Side-chain replacements in a minibinder

The target is nicotinamide-nucleotide adenylyltransferase from Methanobrevibacter.

Target sequence: MNKVRGILIGRMQPVHNGHMQIIDKILDEVDEIIIGIGSAQLSHEIKDPFTAGERILMMSQALAERDVDPSRYYIIPMQDINFNAIWVAHVKMITPPFSIVYSGNPLVKQLFSEEGFEVRQPPLYDRLHLSGTEVRKRILNDDNWQELVPDATVKILNEINGVNRLKNLSVKEISDI

Starting binder sequence: SNYTPEEREAMAEEAAKIYQRILKEAKGDPKLQARVDAALGPPPFADSYEEFVEDVKDFVRKVRAQ

Predicted structure:
């Protein structure tokens, strides 16, 4: 296989403009990108409100809005694994072959480096002042979260009543005191 | 955030060291190992250094609370 593939794994809770800008820059360096939807088993929790399927839809539609050629990416849900030592093997099992790992997360960098992968800092990582946490915070505060995410994310949240879902989850979190 | 990018990265690296220390301690402590296994580990998928630090804090709380 002659294609150079990179992998980027993110929680995407929800897909936001930071993810899309980083993906655009990665595609300047590789032939194809594997986009891992992390913690795929989690949903309907305050830190992980959206299902893997909902996040896949956000990502695929956001990529289409940016006219990214569908042949240049894979979107693959990835579960958490209890034993970090086997997680890299799990990722390799469920993905096309890749040689470059894009992560700023120190644990991810260590795990993949120990397995002999080239690890690169994602372009713009932590430099955009944008995170899933900030998006979710603005949703809960009825602040302008829409400016932080692709139109696709806005559309999907409206379709699934995602703002109300997150607000209902925050009420349950408080009541468990 | 009130932290510089360099400070946020250093905090994330320190959080990673704390996580690895707990894993090492658990190898010699079956009760701690059981709590580590039950806590499912911090997910390695944070979008930012700040989120990673919070994920490690959540993991530590789960391990110590059980």
């Amino acid at each position: 296989m002659n294609k150079v593939r990179g992998i980027l794994i993110g929680r995407m809770q929800p897909v936001h403009n930071g993810h899309m800008q980083i993906i655009d820059k990665i595609l300047d360096e590789v032939d194809e990108i594997i986009i891992g939807i992390g913690s795929a088993q989690l949903s309907h929790e305050i830190k992980d409100p959206f299902t893997a399927g909902e996040r896949i839809l956000m990502m695929s539609q956001a990529l289409a809005e940016r006219d990214v050629d569908p042949s240049r990416y894979y979107i693959i849900p990835m579960q958490d694994i209890n034993f970090n030592a086997i997680w890299v093997a799990h990722v390799k099992m469920i993905t096309p072959p890749f040689s470059i790992v894009y992560s700023g997360n120190p644990l991810v960098k260590q795990l993949f480096s120990e397995e002999g992968f080239e690890v690169r800092q994602p372009p713009l990582y932590d430099r955009l002042h944008l995170s899933g946490t900030e998006v979710r915070k603005r949703i809960l505060n009825d602040d302008n979260w829409q400016e932080l995410v692709p139109d696709a994310t806005v559309k999907i949240l409206n379709e699934i009543n995602g703002v109300n879902r997150l607000k209902n989850l925050s009420v349950k979190e408080i009541s468990d005191i | 955030s009130n932290y510089t990018p360099e400070e946020r990265e250093a905090m994330a690296e320190e959080a990673a060291k704390i996580y690895q220390r707990i894993l090492k301690e658990a190898k010699g402590d079956p009760k701690l190992q059981a709590r580590v296994d039950a806590a499912l580990g911090p997910p390695p998928f944070a979008d930012s250094y700040e989120e990673f630090v919070e994920d490690v804090k959540d993991f530590v709380r789960k391990v110590r609370a059980q």

All structures and binding outcomes here are computed predictions, not measurements.

Q: What happens when the starting binder takes D37N in helix 2, F45Y in the following loop and Y49P in helix 3?

A: The modelled interaction gets weaker. Binder Y45 adds hydrogen bonds to target W87 and the Q79 backbone, and D37 has little contact to lose. Proline, however, gives up Y49's hold on target Q121, Y125 and D126, and binder R8 also lets go of D126. These losses may outweigh the new bonds. The starting design remains the parent, the best design so far.

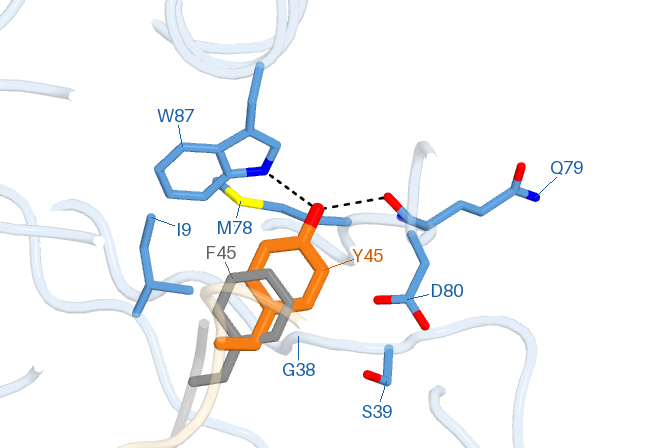
F45Y near target Q79 and W87, with the old side chain gray, the new one orange and target residues blue. Dashes in these pictures mark polar contacts in a single prediction; the description keeps to bonds found in a majority of the models.

Q: How does the parent respond to A12V in helix 1, S48W in the loop and Y49N?

A: This mutant is predicted to weaken binding greatly. In the parent, A12 rests on target P106, S48 only grazes the target, and Y49 lies against target Y125 and D126. Added bulk or the missing tyrosine ring could be responsible, but the mutant cannot be placed reliably, so its contacts are unknown.

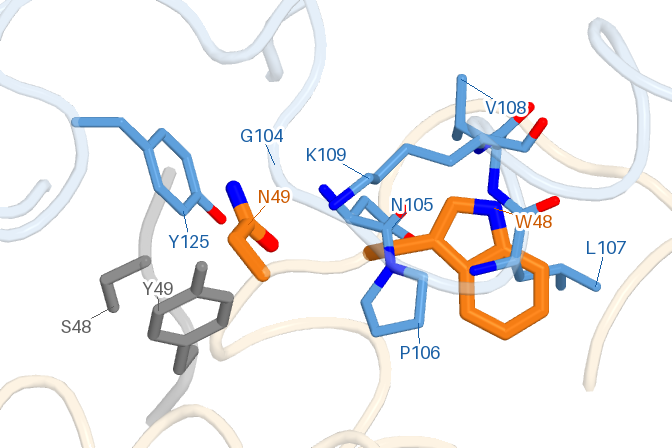
S48W and Y49N laid onto the parent's pose, near target N105, P106 and Y125.

Q: What about F45Y combined with Y49F and D55A, the latter two in helix 3?

A: Predicted binding weakens. Binder F49 still touches target Y125 but lacks the hydroxyl to bond with Q121, and A55 cannot keep D55's salt bridges to target R11 and K47. Binder Y45 stays in its pocket, though without the backbone bond to target R11. The lost polar contacts plausibly share the blame.

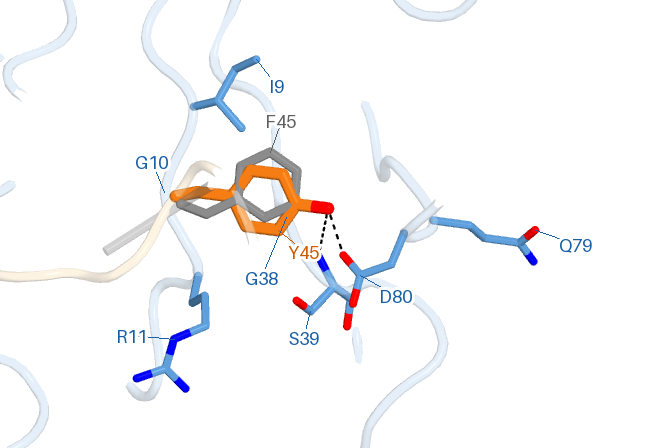
F45Y among target I9, R11, G38 and S39.

Q: Suppose the binder takes Y19L in helix 1, D47T in the loop and E51Y in helix 3?

A: The modelled interaction gets much weaker, with no dependable bound arrangement. All three parent residues make hydrogen bonds: Y19 to target N84, D47 to target H16, H19 and G132, and E51 to target T133. Disturbing them together probably removes too much support.

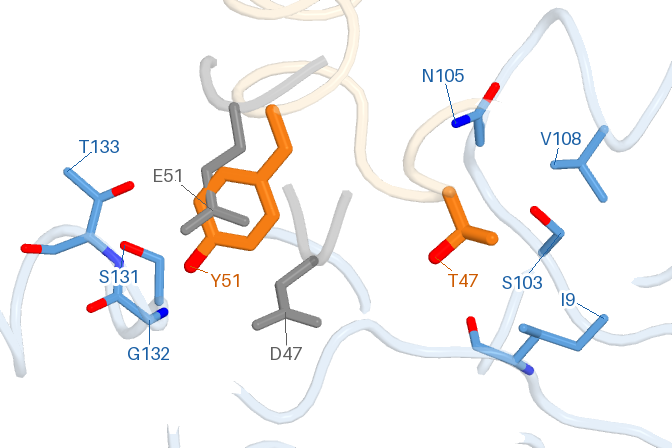
E51Y and D47T superimposed on the parent's pose, with target I9, G132 and T133.

Q: What comes of three loop replacements, P42T, P44V and F45Y?

A: They are predicted to strengthen binding greatly. Where P42 makes no lasting contact, T42 touches target D80 and hydrogen bonds to N82 and, through its own backbone, R11. Binder V44 keeps proline's contacts with target W87 and V108 and adds L107. Binder Y45 reaches target M78 and D80 and bonds to W87 and the Q79 backbone, suggesting a pocket suited to a ring with a polar tip.

No single replacement can take the credit here, and F45Y also appears in two mutants that fared worse. All three carry forward into the new parent.

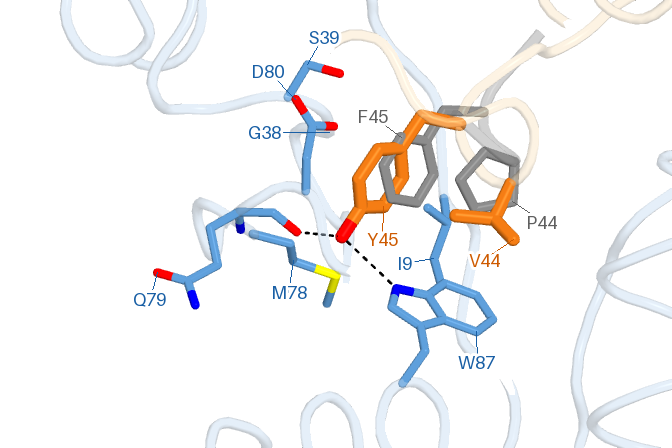
F45Y and P44V with target M78, Q79, D80 and W87.

Q: How does this parent fare with Y19R, Y45V and D55P?

A: Its modelled binding becomes far weaker, and its position on the target is uncertain. Valine is probably too short to fill Y45's pocket. Arginine puts a charge where binder Y19 meets the nonpolar target L107, while proline removes the acid paired with target R11 and may distort helix 3.

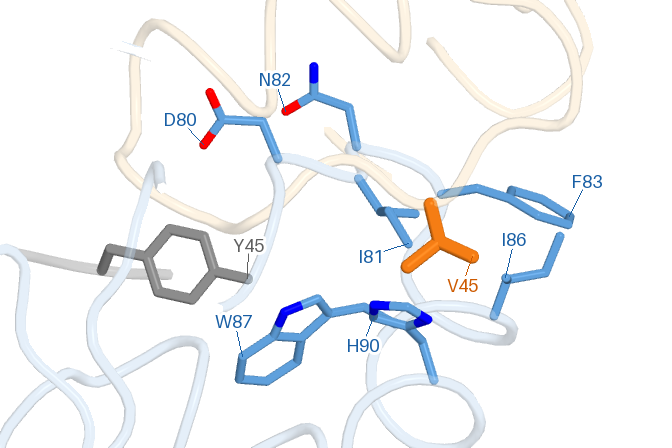
Y45V overlaid on the parent's pose, near target D80, F83 and W87.

Q: What does the loop replacement D47I do alone?

A: It is predicted to weaken binding. Binder D47 sits against target G10 and hydrogen bonds to H19. Isoleucine touches target H19, I22 and L128 but cannot make that bond, and the backbone bonds from binder Y45 and S48 to target R11 and Y125 disappear. The aspartate seems to help align the loop in a way that nonpolar packing does not.

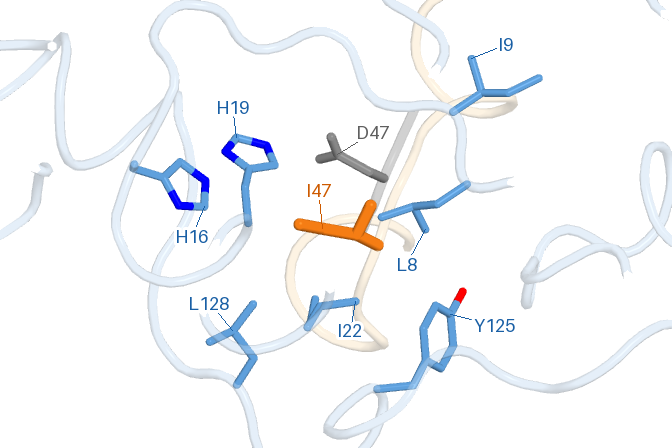
D47I beside target H19, I22 and L128.

Q: And K27G in helix 1, P43G in the loop and D58S in helix 3?

A: The modelled interaction weakens sharply, leaving no trustworthy placement. In the parent, K27 has no persistent target contact, the P43 backbone bonds to target N105, and D58 pairs with target K47. Serine removes that charge, and the glycines may loosen both helix and loop, though these effects cannot be separated.

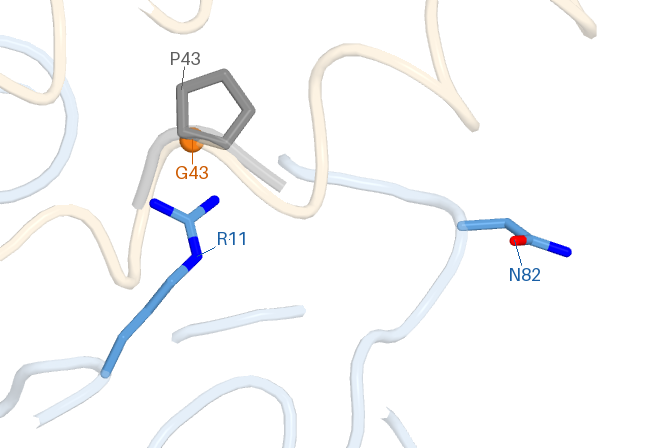
P43G with target R11 and N82.

Q: What follows from A16W in helix 1?

A: The modelled interaction gets stronger. Alanine touches only target P106, whereas tryptophan spreads across P106, L107 and Q110, and covering more of this surface is the likely benefit. Elsewhere, binder S1 and R8 gain hydrogen bonds to target H129, while binder G41 and T42 lose contacts with target D80, and T42 its bond to target R11. This mutant becomes the parent.

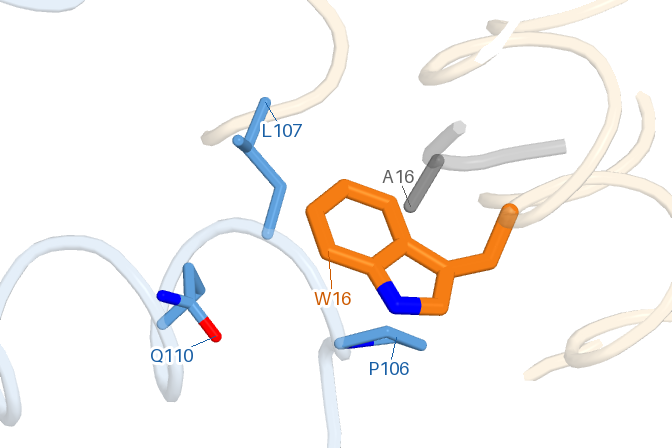
A16W alongside target P106, L107 and Q110.

Q: What if V44P puts the original proline back in the loop?

A: The reversal is predicted to weaken binding. Both side chains touch target W87 and L107, but in this parent only valine also reaches V108. Nearby loop contacts shift too, so its advantage may come from fit or from backbone freedom. Because this mutant isolates position 44, it supports a contribution from valine itself, and V44 stays.

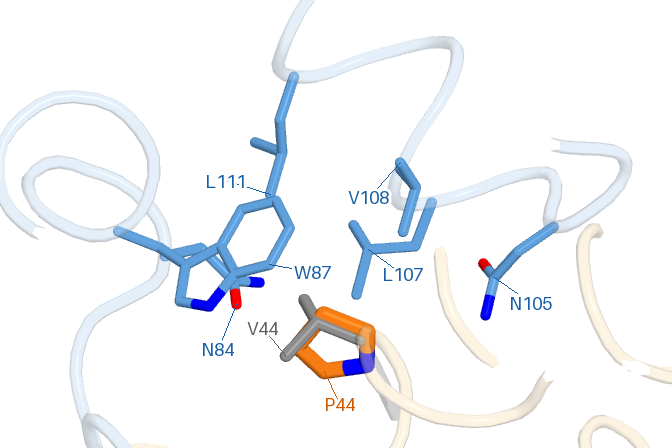
V44P near target W87, L107 and V108.

Q: Where do Y19N, D47L and E51K together leave the binder?

A: With much weaker predicted binding, and no pose secure enough to read. The parent uses Y19 against target N84 and L107, D47 to bond with target H19, and E51 to bond with the target G132 backbone. Both mutants altering this trio fare badly, which suggests that the group matters, although only D47 is also tested alone.

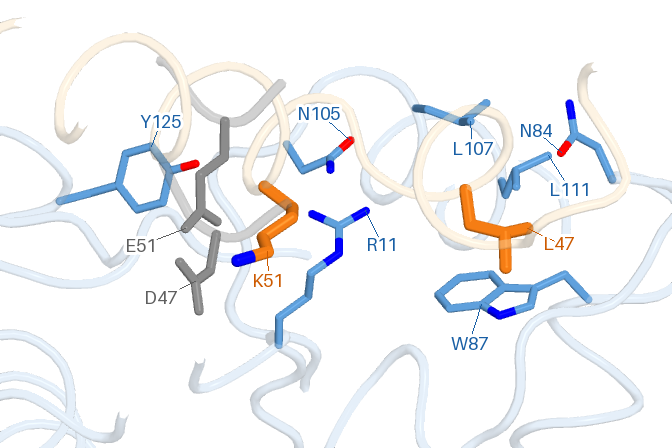
D47L and E51K placed on the parent's pose, with target R11, N105 and Y125.

Q: How does S48D in the loop affect the interaction?

A: In the model, it gets weaker. Binder S48 bonds through its backbone to target Y125. Aspartate instead touches target S131 and brings a negative charge close to D126. Repulsion is a reasonable explanation, apparently not offset by new bonds from binder D47 to the target backbone at R11 and M12.

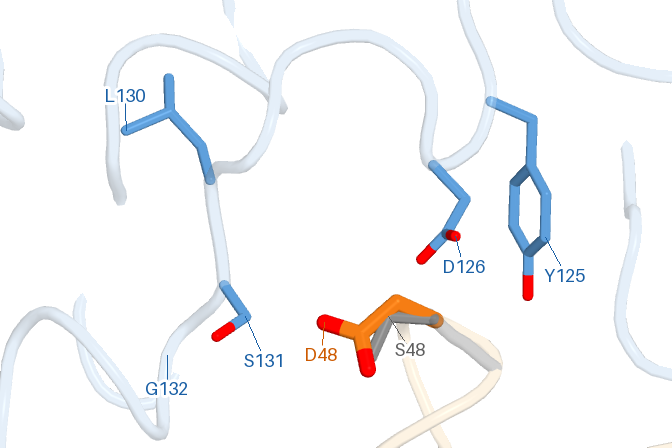
S48D next to target Y125, D126 and S131.

Q: What is the effect of Y45E in the same loop?

A: This replacement is predicted to weaken binding severely. Glutamate retains contact with target R11 and G38 but loses the rest of tyrosine's packing, along with the hydrogen bonds to target R11, Q79 and W87. It also lies near the acidic target D80. A poorly filled pocket and like charges probably both contribute.

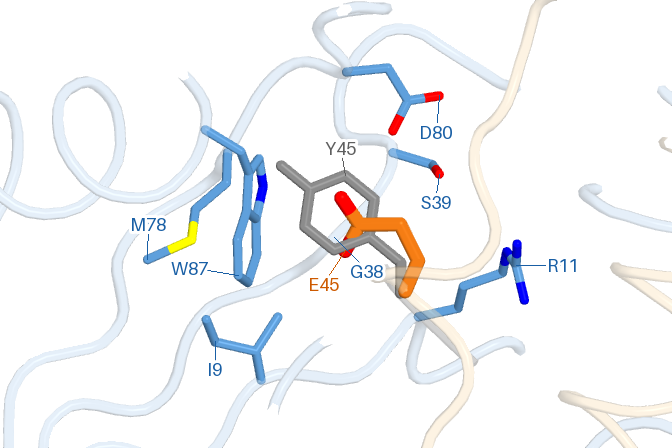
Y45E amid target R11, G38, D80 and W87.

Q: What happens when D55N swaps an acid for an amide in helix 3?

A: Modelled binding weakens. Binder D55 forms a salt bridge with target R11, which asparagine merely brushes, and binder L40 and T42 lose contacts as well. Since aspartate and asparagine are nearly the same size, charge is likely what counts here.

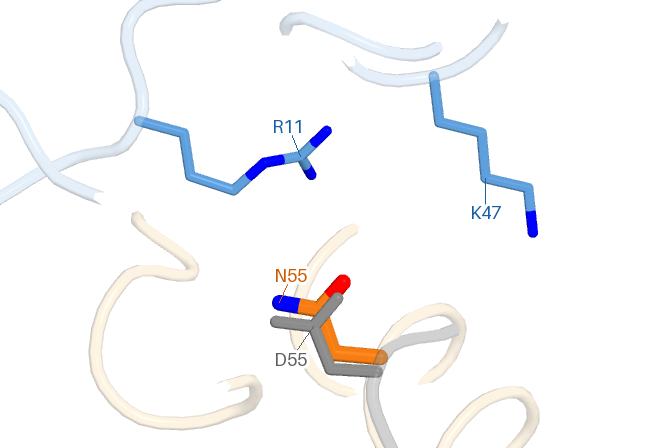
D55N with target R11 and K47.

Q: How about S1Q, at the binder's amino terminus?

A: Predicted binding is essentially unchanged. Serine's backbone hydrogen bond to target H129 gives way to a glancing contact, so that bond, at a presumably mobile chain end, seems to be worth little. The parent keeps S1.

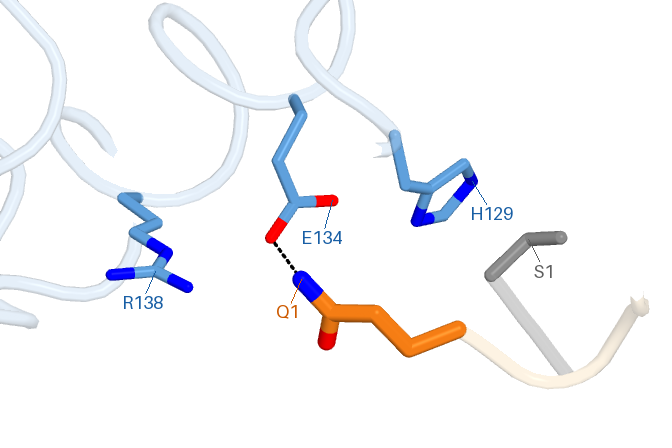
S1Q near target H129, E134 and R138.

Q: What results from Y19F in helix 1 with Y49P and D55A in helix 3?

A: The modelled interaction gets far weaker. Binder F19 still rests on target L107 but has no hydroxyl for N84. Binder P49 abandons target Q121, Y125 and D126, and A55 loses the salt bridge to target R11. As in the earlier Y49P and Y49F mutants, binder R8 releases target D126, hinting that Y49 helps organize this patch, though no mutant changes it alone.

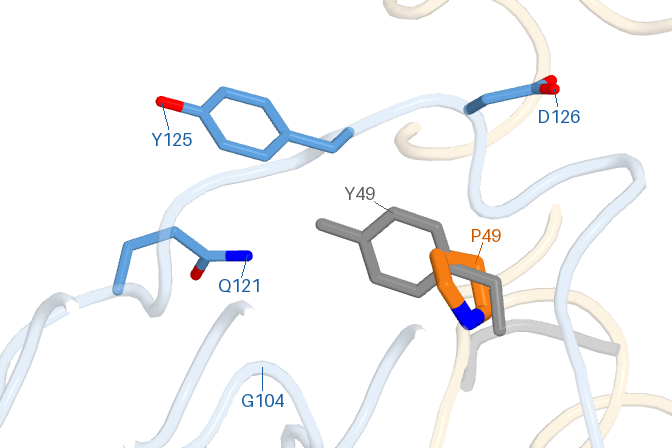
Y49P with target Q121, Y125 and D126.

The best design overall carries A16W, P42T, P44V and F45Y. Its interface is modelled with confidence, and it is predicted to bind far more strongly than the starting binder.

Final binder sequence: SNYTPEEREAMAEEAWKIYQRILKEAKGDPKLQARVDAALGTPVYADSYEEFVEDVKDFVRKVRAQ

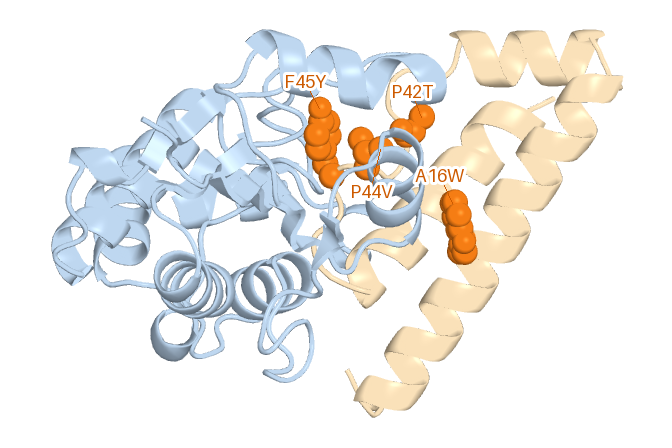
The whole final complex, with the target pale blue, the binder pale orange and the side chains that differ from the start as orange spheres.

For this target, the predictions favor an interface centered on the binder's loop. Tyrosine at 45 fills the pocket lined by target I9, G38, S39, M78 and W87 and supplies hydrogen bonds there. Valine at 44 suits the nonpolar patch of target W87, L107 and V108, and aspartate at 47 offers a polar partner to target H19. Threonine at 42 bonds to target N84, though its separate value is untested.

On the binder's helices, the predictions favor a broad aromatic side chain at 16, over target P106 and L107, and a negative charge at 55, facing target R11. With less certainty, since the evidence comes from combined replacements, they also favor keeping the tyrosines at 19 and 49, the proline at 43 and the acids at 51 and 58.

The binder changes they argue against are an acid at 45 or 48, close to the target's own aspartates, a nonpolar side chain at 47, a neutral one at 55, and proline at 44. New glycines and helix prolines also deserve caution, as every mutant containing them has weaker predicted binding.